# Editing a minibinder against the phosphohistidine phosphatase SixA

The binder covers a surface of SixA that runs from a glycine-rich loop near the N-terminus, across helical segments, to a short strand. The target is the Cyclobacteriaceae form of this phosphohistidine phosphatase, and the binder is a helical protein of 93 residues. All structures here are predicted, and every verdict on binding is computed from them rather than measured.

Target sequence: MAESKFLYVLRHAEAKPGIGIKGDFLRELTLEGRKQLDRLLGMLKKMDFKTDLILVSPAIRTLQTSEIIGFGFPSDIRKIVDDIFDAEPQTLIELLNDIKGEIQKVLLIGHNPGISALVSYISGQDYISMKPGMMAIIELQVDDWKMLGGNTGILKEILQ

Starting binder sequence: NEEEEDEDEKERIFLFFLRLISILVDIVYEMEEEDYSIEEKELHKEVIEKLYEDMKKKLSEKNYKVLKRAVEILLEEVEEMIKKSKEKEEEEQ

Computed backbone of the complex, before any changes:
């Protein structure tokens, strides 16, 4: 029997306010944000979390989140993708549709509101609000990333 | 293997510069909230410019493009702070 594909959707942890007009890109994790990720790592370790690919926004807060969550994974599975920053959910779906079929587990690290809309859309649920440092675990109901779309995954768990 | 070691080294250098950028972001955040002199702001601008040049030399092209955006925004914010400070001094004369 083929193993199911999994999508892990993570909102970056709590971050400081922006600096000036363009400073949203530079927002950094707070100390509390780092504590949020430490708690998440504890839960991920207990479930023997593994991923084949990490897709992450280039914003400072998402890069810092990926540094913490991705510790111990090979560095070459992390891909920094400009389009994830402030992405609408359709952009995120298109990105996920391009993932090669042999990839089984994907971690996506991004921003609201796009990732909340994405999780809600894929799972076929009413709006799910992704809080800072929250991870949604979605089991795909389709065999290939190119078929990922509305109501094509089951929300198995939310970690916070 | 040699290819895997090269990727680990690139990752270490990337994370090093990400940390330096983080330190400078914290300083710029402090400059916005506290009464730094124009000279102090100019000094930190110079540090950011040196970081930018070091990134060109030490990062892979791919990793440079990722971090370049953050440093450019940081420079723009510091330049705006300096401009506003100079305008305020001229008004007080």
């Amino acid at each position: 029997m083929a193993e199911s594909k999994f999508l892990y959707v993570l909102r970056h942890a709590e971050a400081k306010p922006g600096i000036g007009i363009k400073g949203d890109f530079l927002r950094e994790l707070t100390l509390e944000g780092r504590k949020q990720l430490d708690r998440l790592l504890g839960m991920l370790k207990k479930m023997d979390f593994k991923t084949d690919l990490i897709l992450v926004s280039p914003a400072i807060r998402t890069l810092q989140t990926s540094e913490i969550i991705g510790f111990g994974f090979p560095s070459d599975i992390r891909k920094i993708v400009d389009d994830i920053f402030d992405a609408e959910p359709q952009t995120l779906i298109e990105l996920l549709n391009d993932i090669k079929g042999e990839i089984q587990k994907v971690l996506l690290i991004g921003h609201n509101p796009g990732i909340s809309a994405l999780v809600s859309y894929i799972s076929g649920q009413d709006y799910i609000s992704m809080k800072p440092g929250m991870m949604a675990i979605i089991e795909l109901q389709v065999d290939d990333w190119k078929m990922l779309g509305g109501n094509t995954g089951i929300l198995k768990e939310i970690l916070q | 293997n040699e290819e895997e070691e090269d990727e680990d080294e690139k990752e270490r250098i990337f994370l090093f510069f990400l940390r330096l950028i983080s330190i400078l972001v914290d300083i710029v955040y402090e400059m916005e909230e506290e009464d730094y002199s124009i000279e102090e702001k100019e000094l930190h601008k110079e540090v950011i410019e040196k970081l930018y040049e070091d990134m060109k030399k030490k990062l892979s092209e791919k990793n440079y493009k990722v971090l370049k955006r953050a440093v450019e925004i940081l420079l723009e914010e510091v330049e705006e702070m300096i401009k506003k400070s100079k305008e305020k001094e001229e008004e007080e004369q």

The binder meets the target with helices 1 and 3. Each variant is made from the current lead, the best design up to that point, and compared with it. Edits always refer to the binder.

## Ser22 to Arg and Tyr29 to Val

Should Ser22 to Arg with Tyr29 to Val bind worse than the starting design? Yes, far worse, the prediction says.

In helix 1, Ser22 hydrogen-bonds to the target's Glu28. Arginine makes this a salt bridge and reaches the target's Gln64, but also brings its positive charge near the target's Arg34. Val29 still touches the target's Ile19, as tyrosine does. Elsewhere some contacts form, while the binder's Arg19 loses its salt bridge to the target's Glu67. Charge repulsion and the smaller residue at 29 could both contribute.

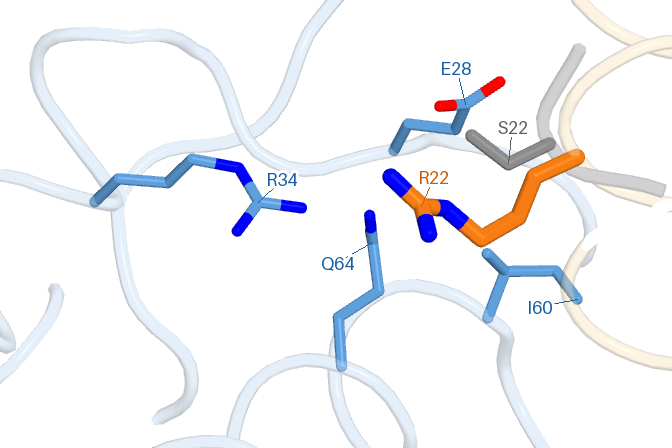
Ser22 to Arg near the target's Glu28, Arg34, Ile60 and Gln64, with the old side chain gray, the new one orange and target residues blue. Only one of the repeated predictions is pictured each time, with dashes for its possible hydrogen bonds; the discussion ignores those that don't recur across predictions.

## Tyr29 to Val and Glu77 to Ala

Assume Tyr29 to Val and Glu77 to Ala are introduced: is binding predicted to drop? Yes, sharply.

Val29 again stays against the target's Ile19. In helix 3, Glu77 hydrogen-bonds to the backbone of the target's Lys22, whereas alanine makes no lasting contact. Both variants with Val29 fare badly, so this short, branched residue may suit the site poorly, though it is never tested alone.

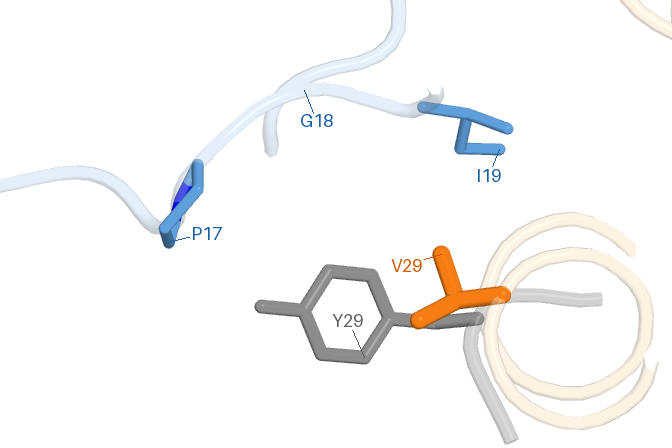
Tyr29 to Val beside the target's Pro17, Gly18 and Ile19.

## Glu7 to Asn and Asp8 to Glu

How do Glu7 to Asn and Asp8 to Glu affect affinity? Predicted affinity increases.

Both sit early in helix 1. Position 7 gives up a backbone hydrogen bond to the target's Ser75, but Glu8, one carbon longer than aspartate, forms a hydrogen bond to that serine. Farther along, the binder's Tyr29 gains contact with the target's Pro17, while its Phe14 loses the target's Leu63. Neither edit can take the credit alone, and both enter the current lead.

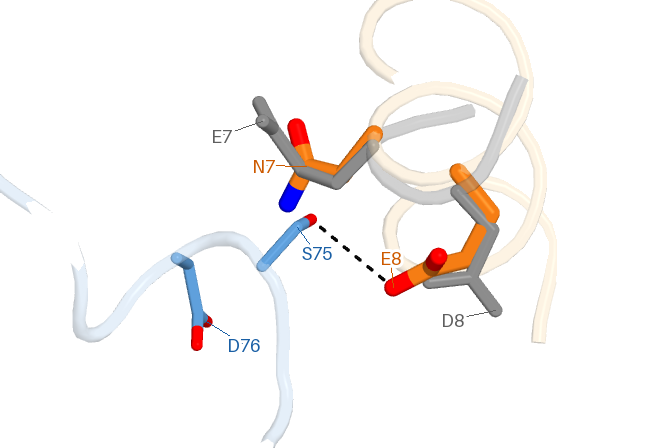
Glu7 to Asn and Asp8 to Glu, with the target's Ser75 and Asp76.

## Asp26 to Trp and Arg69 to Val

Do Asp26 to Trp and Arg69 to Val make a stronger or a weaker candidate? Much weaker, by prediction.

In the current lead, Asp26 of helix 1 forms a salt bridge with the target's Lys16, despite lying near the target's acidic Glu28. Arg69 of helix 3 rests against the target's Phe25 and Phe85. The variant cannot be placed reliably, so its contacts are unknown. Removing a charge pair and shortening a side chain that reaches aromatic rings are both plausible costs.

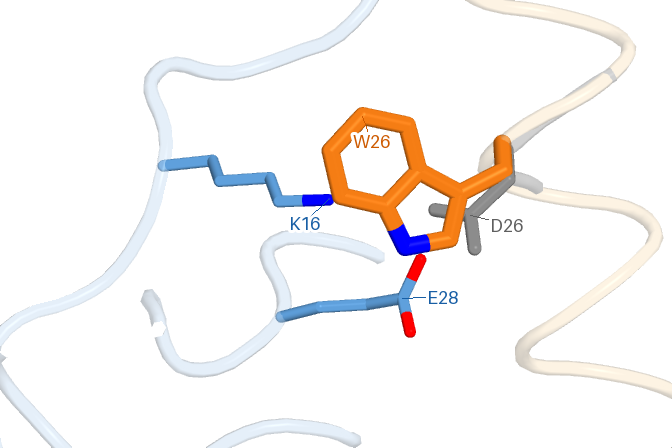
Asp26 to Trp, laid onto the earlier design's pose, near the target's Lys16 and Glu28.

## Leu67 to Ala and Ile73 to Leu

Is a variant with Leu67 to Ala and Ile73 to Leu at least as good as the current lead? No, its predicted binding falls far short.

Both edits lie in helix 3. Leu67 only grazes the target's Leu63, and alanine loses even that. Leu73 keeps isoleucine's contacts with the target's Phe25 and Leu26 but drops Lys22. The binder's Tyr29 also loses its hold on the target's Lys16 and Pro17, and its Phe14 leaves the target's Arg78. These distant losses suggest a change in how the helices sit.

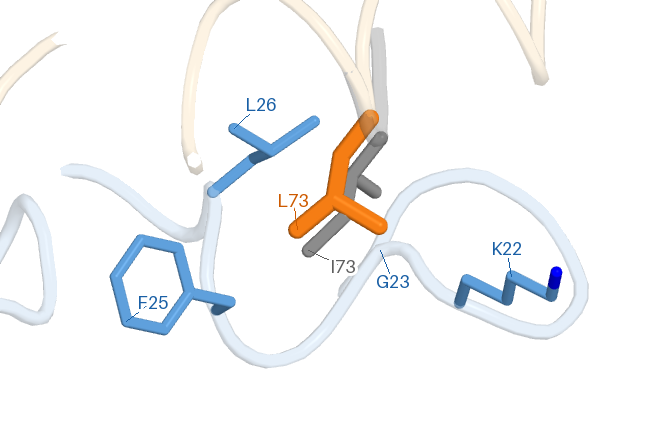
Ile73 to Leu among the target's Lys22, Gly23, Phe25 and Leu26.

## Ala70 to Ser and Glu77 to Val

What happens to binding with Ala70 to Ser and Glu77 to Val? Very little; it is predicted to stay roughly unchanged.

In helix 3, Ala70 touches the target's Phe25 and Ile60, and the similarly small serine keeps Ile60. Val77 loses the hydrogen bond to the backbone of the target's Lys22 and merely brushes its Ile19 and Leu26. That bond therefore appears dispensable here. The current lead stays.

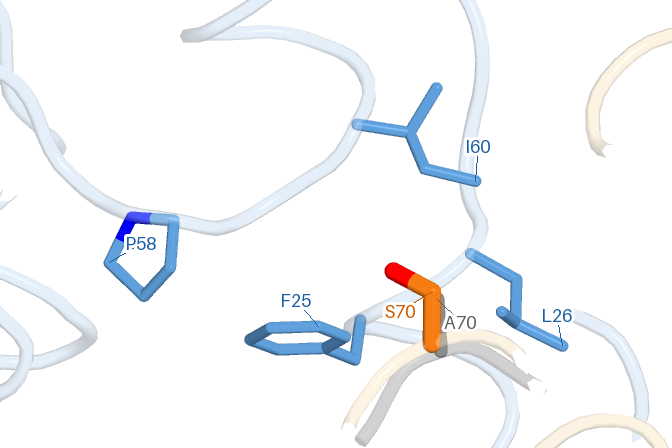
Ala70 to Ser, with the target's Phe25, Leu26, Pro58 and Ile60.

## Tyr29 to His and Glu77 to Val

Should we expect Tyr29 to His with Glu77 to Val to bind worse than the current lead? Yes, it is modelled as worse.

Tyr29 lies along the target's Lys16, Pro17 and Ile19 and hydrogen-bonds to the Pro17 backbone. Histidine keeps that bond and Ile19 but gives up the other packing. Val77 now touches the target's Ile19. Since Val77 is tolerated alongside Ser70, suspicion falls on the smaller, polar histidine, though only by inference.

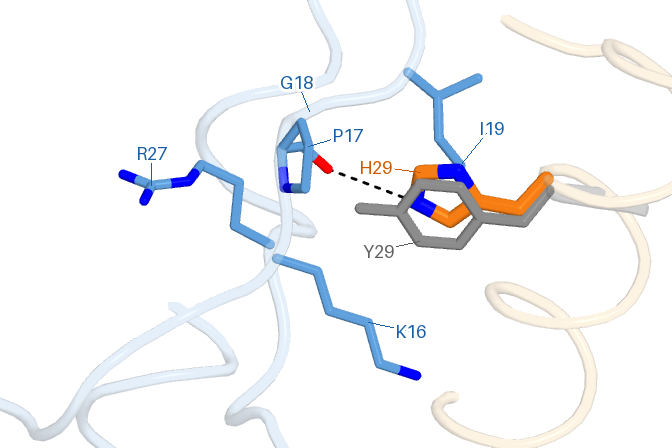
Tyr29 to His beside the target's Lys16, Pro17, Gly18, Ile19 and Arg27.

## Glu8 to Asp, Glu11 to Asp and Asp26 to Pro

Suppose we make Glu8 to Asp, Glu11 to Asp and Asp26 to Pro: does predicted binding drop? Yes, steeply.

No trustworthy arrangement of the complex emerges. In the current lead, these helix 1 residues supply, respectively, a hydrogen bond to the target's Ser75 and salt bridges to its Arg78 and Lys16. Aspartates have less reach than glutamates, and proline both removes a charge and tends to break helices. Any of these could matter.

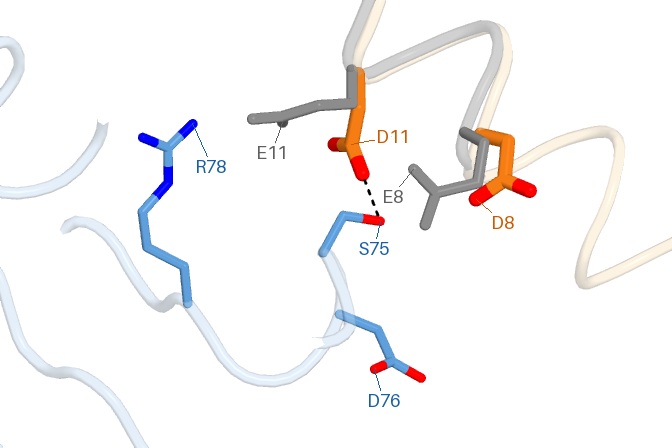
Glu11 to Asp and Glu8 to Asp near the target's Ser75, Asp76 and Arg78.

## Glu11 to Asp, Arg69 to Lys and Glu76 to Gln

What is the effect of Glu11 to Asp, Arg69 to Lys and Glu76 to Gln? Computed affinity decreases greatly.

Asp11 hydrogen-bonds to the target's Ser75 but no longer pairs with its Arg78. In helix 3, Lys69 keeps the target's Phe25 and loses Phe85, while neutral Gln76 gives up the salt bridge to the target's Lys22. The binder's Tyr29 also loses some loop contact. Each edit looks conservative, yet together they remove charge pairs on both helices, a likely reason for the fall.

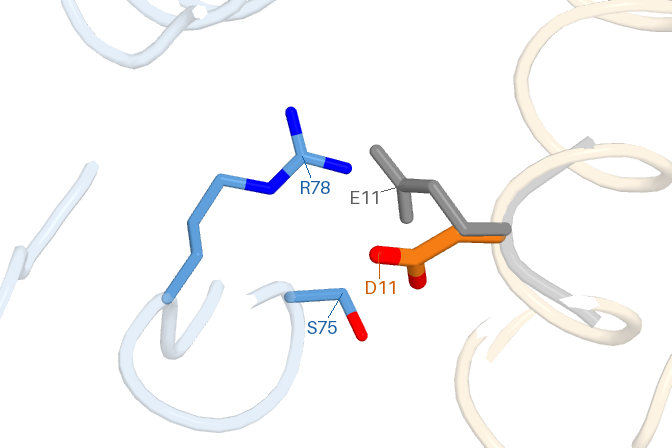
Glu11 to Asp, with the target's Ser75 and Arg78.

## Val25 to Ile and Glu61 to Lys

Is the variant with Val25 to Ile and Glu61 to Lys a stronger or a weaker candidate? Stronger, the modelling suggests.

In helix 1, Val25 lies against the target's Leu26 and Glu28. Isoleucine keeps both and, with its extra carbon, reaches the target's Ile60. Position 61 in helix 3 makes no persistent target contact either way. Fuller hydrophobic packing is the visible explanation, although the charge reversal could act indirectly. Both edits are carried forward.

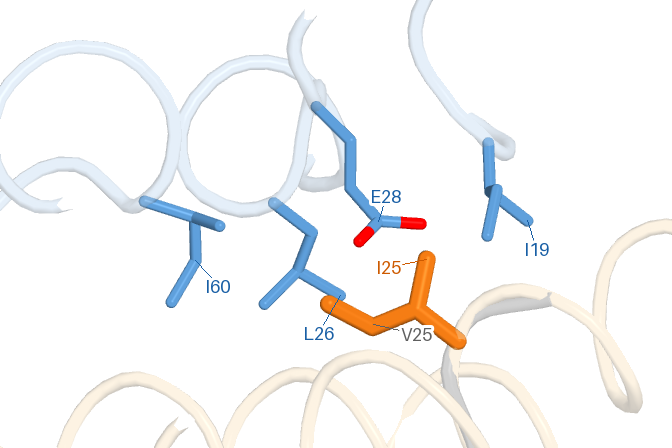
Val25 to Ile among the target's Ile19, Leu26, Glu28 and Ile60.

## Phe14 to Gln and Ile25 to Lys

If we need to match the current lead, do Phe14 to Gln and Ile25 to Lys clear that bar? No, the prediction misses it widely.

In helix 1, Phe14 covers Arg78 and Ile80 on the target's strand, and glutamine holds neither. Lys25 trades its packing for a salt bridge to the target's Glu28 and a hydrogen bond to the backbone of its Leu26. The binder shifts, and its Glu11 parts from the target's Ser75 and Arg78. The new contacts apparently cannot make up for those lost.

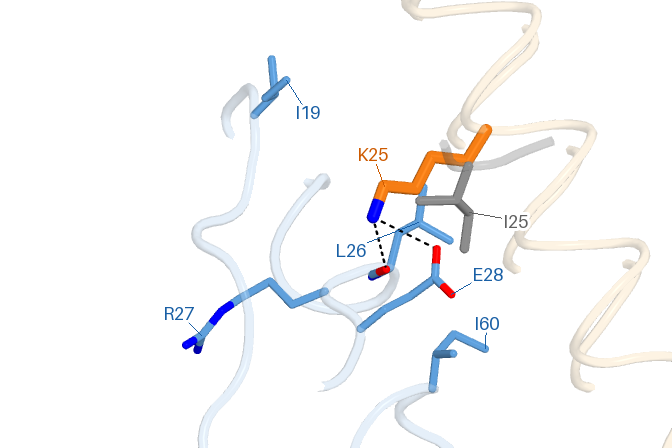
Ile25 to Lys, with the target's Ile19, Leu26, Arg27, Glu28 and Ile60.

## Glu11 to Arg, Ile25 to Phe and Ala70 to Leu

What happens if we go with Glu11 to Arg, Ile25 to Phe and Ala70 to Leu? Predicted binding gets much weaker.

The binder's placement becomes too uncertain to read contacts. In the earlier pose, Arg11 would face the like charge of the target's Arg78, while Phe25 and Leu70 would add bulk where the binder already meets the target's Leu26 and Ile60. Repulsion and crowding are reasonable guesses.

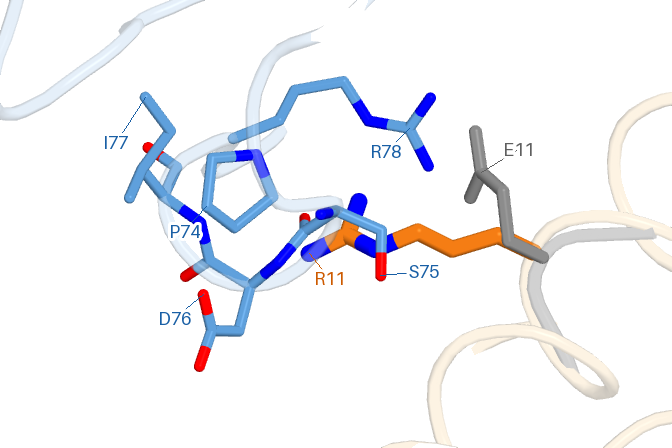
Glu11 to Arg, laid onto the earlier design's pose, near the target's Pro74, Ser75, Asp76, Ile77 and Arg78.

## Glu8 to Asp and Tyr29 to Met

Should Glu8 to Asp with Tyr29 to Met bind worse than the current lead? No, it is expected to bind about as well.

Asp8 loses the hydrogen bond to the target's Ser75. Met29 keeps only the target's Ile19, giving up Lys16 and Pro17. Neither hydrogen bond, at 8 or at 29, seems essential. The contacts do not explain why methionine is tolerated when the valine and histidine variants are not; a long, largely nonpolar side chain may be enough. The current lead is kept.

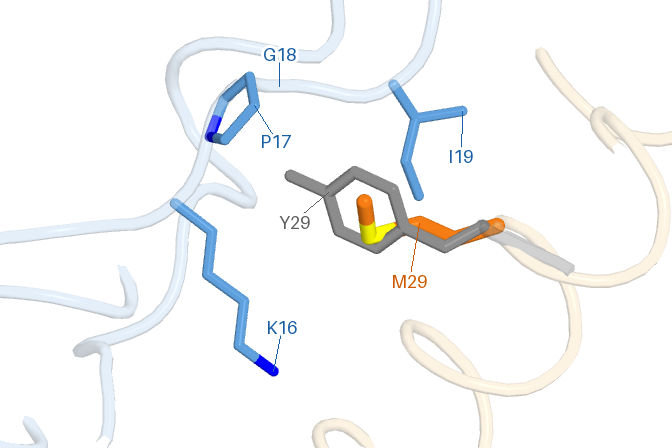
Tyr29 to Met beside the target's Lys16, Pro17, Gly18 and Ile19.

## Glu8 to Lys, Leu15 to Ile and Leu74 to Phe

With Glu8 to Lys, Leu15 to Ile and Leu74 to Phe in place, is binding predicted to drop? Yes, by a large margin.

Lys8 loses the bond to the target's Ser75, but so does the tolerated Asp8. Ile15 in helix 1 still meets the target's Glu67, and Phe74 in helix 3 still meets its Leu26. The binder's Val66 even gains contacts, so the contacts leave this result unexplained.

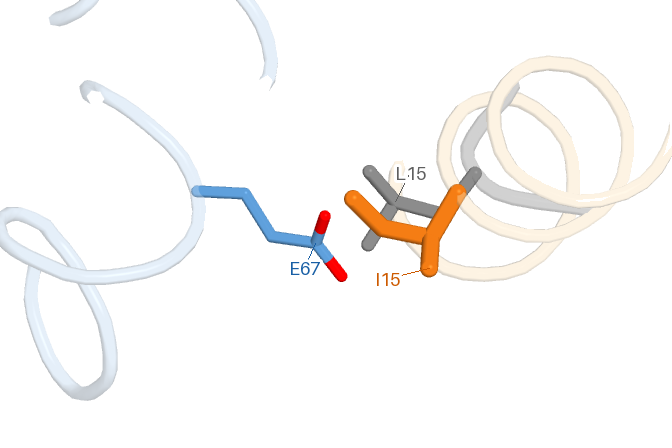
Leu15 to Ile next to the target's Glu67.

## Leu15 to Phe, Arg19 to His and Val28 to Ala

How does affinity respond to Leu15 to Phe, Arg19 to His and Val28 to Ala? It is computed to increase.

All three lie in helix 1. Phe15 keeps the target's Glu67 and extends to its Arg78, a natural partner for an aromatic ring. Arg19 has no stable contact in the current lead, whereas His19 hydrogen-bonds to the target's Glu67. Ala28 largely withdraws from the target's Ile19.

Meanwhile, the binder's Phe14 exchanges the target's Arg78 for Leu63, its Leu18 reaches the target's Ile60, and its Glu32 bonds to the backbone of the target's Gly20. Helix 1 may simply seat better. The three edits enter the current lead together.

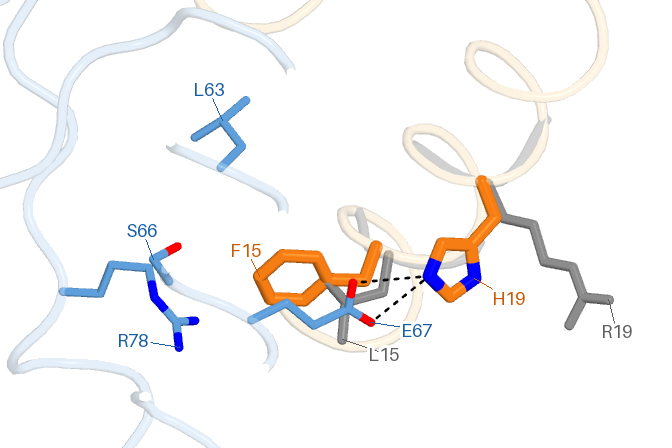
Leu15 to Phe and Arg19 to His, with the target's Leu63, Ser66, Glu67 and Arg78.

## Ile25 to Arg and Leu67 to Tyr

Would Ile25 to Arg with Leu67 to Tyr be a stronger or a weaker candidate? Far weaker, it appears from the prediction.

Arg25 keeps the target's Leu26 and bonds to the backbone of its Gly23, but leaves Glu28. Tyr67 finds no lasting partner. Despite gains along helix 1, the binder's Ala70 loses the target's Phe25 and Ile60, and its Glu32 loses the Gly20 bond. As with lysine, a long charged residue at 25 may disturb the packing, though Tyr67 could share the blame.

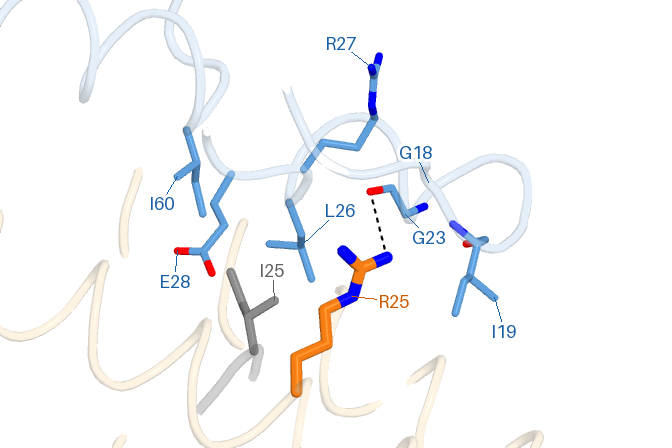
Ile25 to Arg among the target's Gly18, Ile19, Gly23, Leu26, Arg27, Glu28 and Ile60.

## The resulting design

The best design carries Glu7 to Asn, Asp8 to Glu, Leu15 to Phe, Arg19 to His, Val25 to Ile, Val28 to Ala and Glu61 to Lys. It is predicted to bind far better than the starting design, with a confidently modelled interface.

Final binder sequence: NEEEEDNEEKERIFFFFLHLISILIDIAYEMEEEDYSIEEKELHKEVIEKLYEDMKKKLSKKNYKVLKRAVEILLEEVEEMIKKSKEKEEEEQ

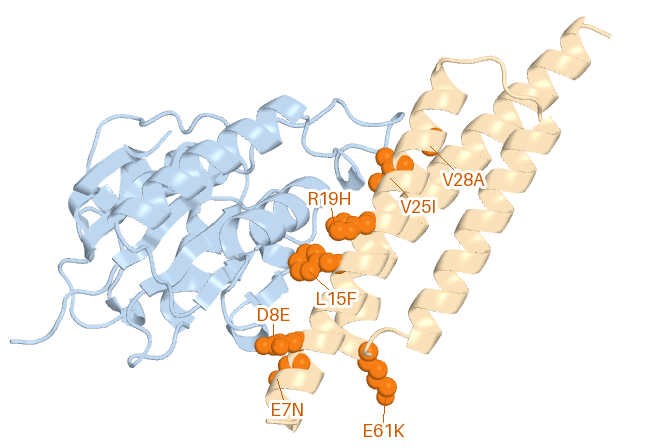
The whole final complex, with the target pale blue, the binder pale orange and side chains that differ from the start as orange spheres.

## What this target wants from a binder

The predictions favor a hydrophobic middle. The binder's Phe14, Leu18 and Val66 cover the target's Ile60, Leu63 and Ile80, while its Ile25, Ala70, Ile73 and Leu74 gather around the target's Phe25, Leu26 and Ile60. Binder position 25 does best with a medium aliphatic side chain, 70 with a small one, and 29 with tyrosine or methionine against the target's Ile19. The binder's Phe15 and His19 are favored, as part of a group of edits, beside the target's Glu67.

Around this middle, the favored designs keep the binder's Glu11, Asp26 and Glu76 paired with the target's Arg78, Lys16 and Lys22, respectively. They also retain the binder's Ser22 by the target's Glu28 and its Arg69 on the target's Phe25. Hydrogen bonds from binder positions 8 and 77 look optional.

Because the edits come in groups, the warnings are provisional. In the binder, the predictions argue against shortening or reversing the charge of Glu11, making Phe14 polar, replacing Asp26 with tryptophan or proline, and changing Leu67. They also disfavor charged or aromatic residues at 25 and valine or histidine at 29.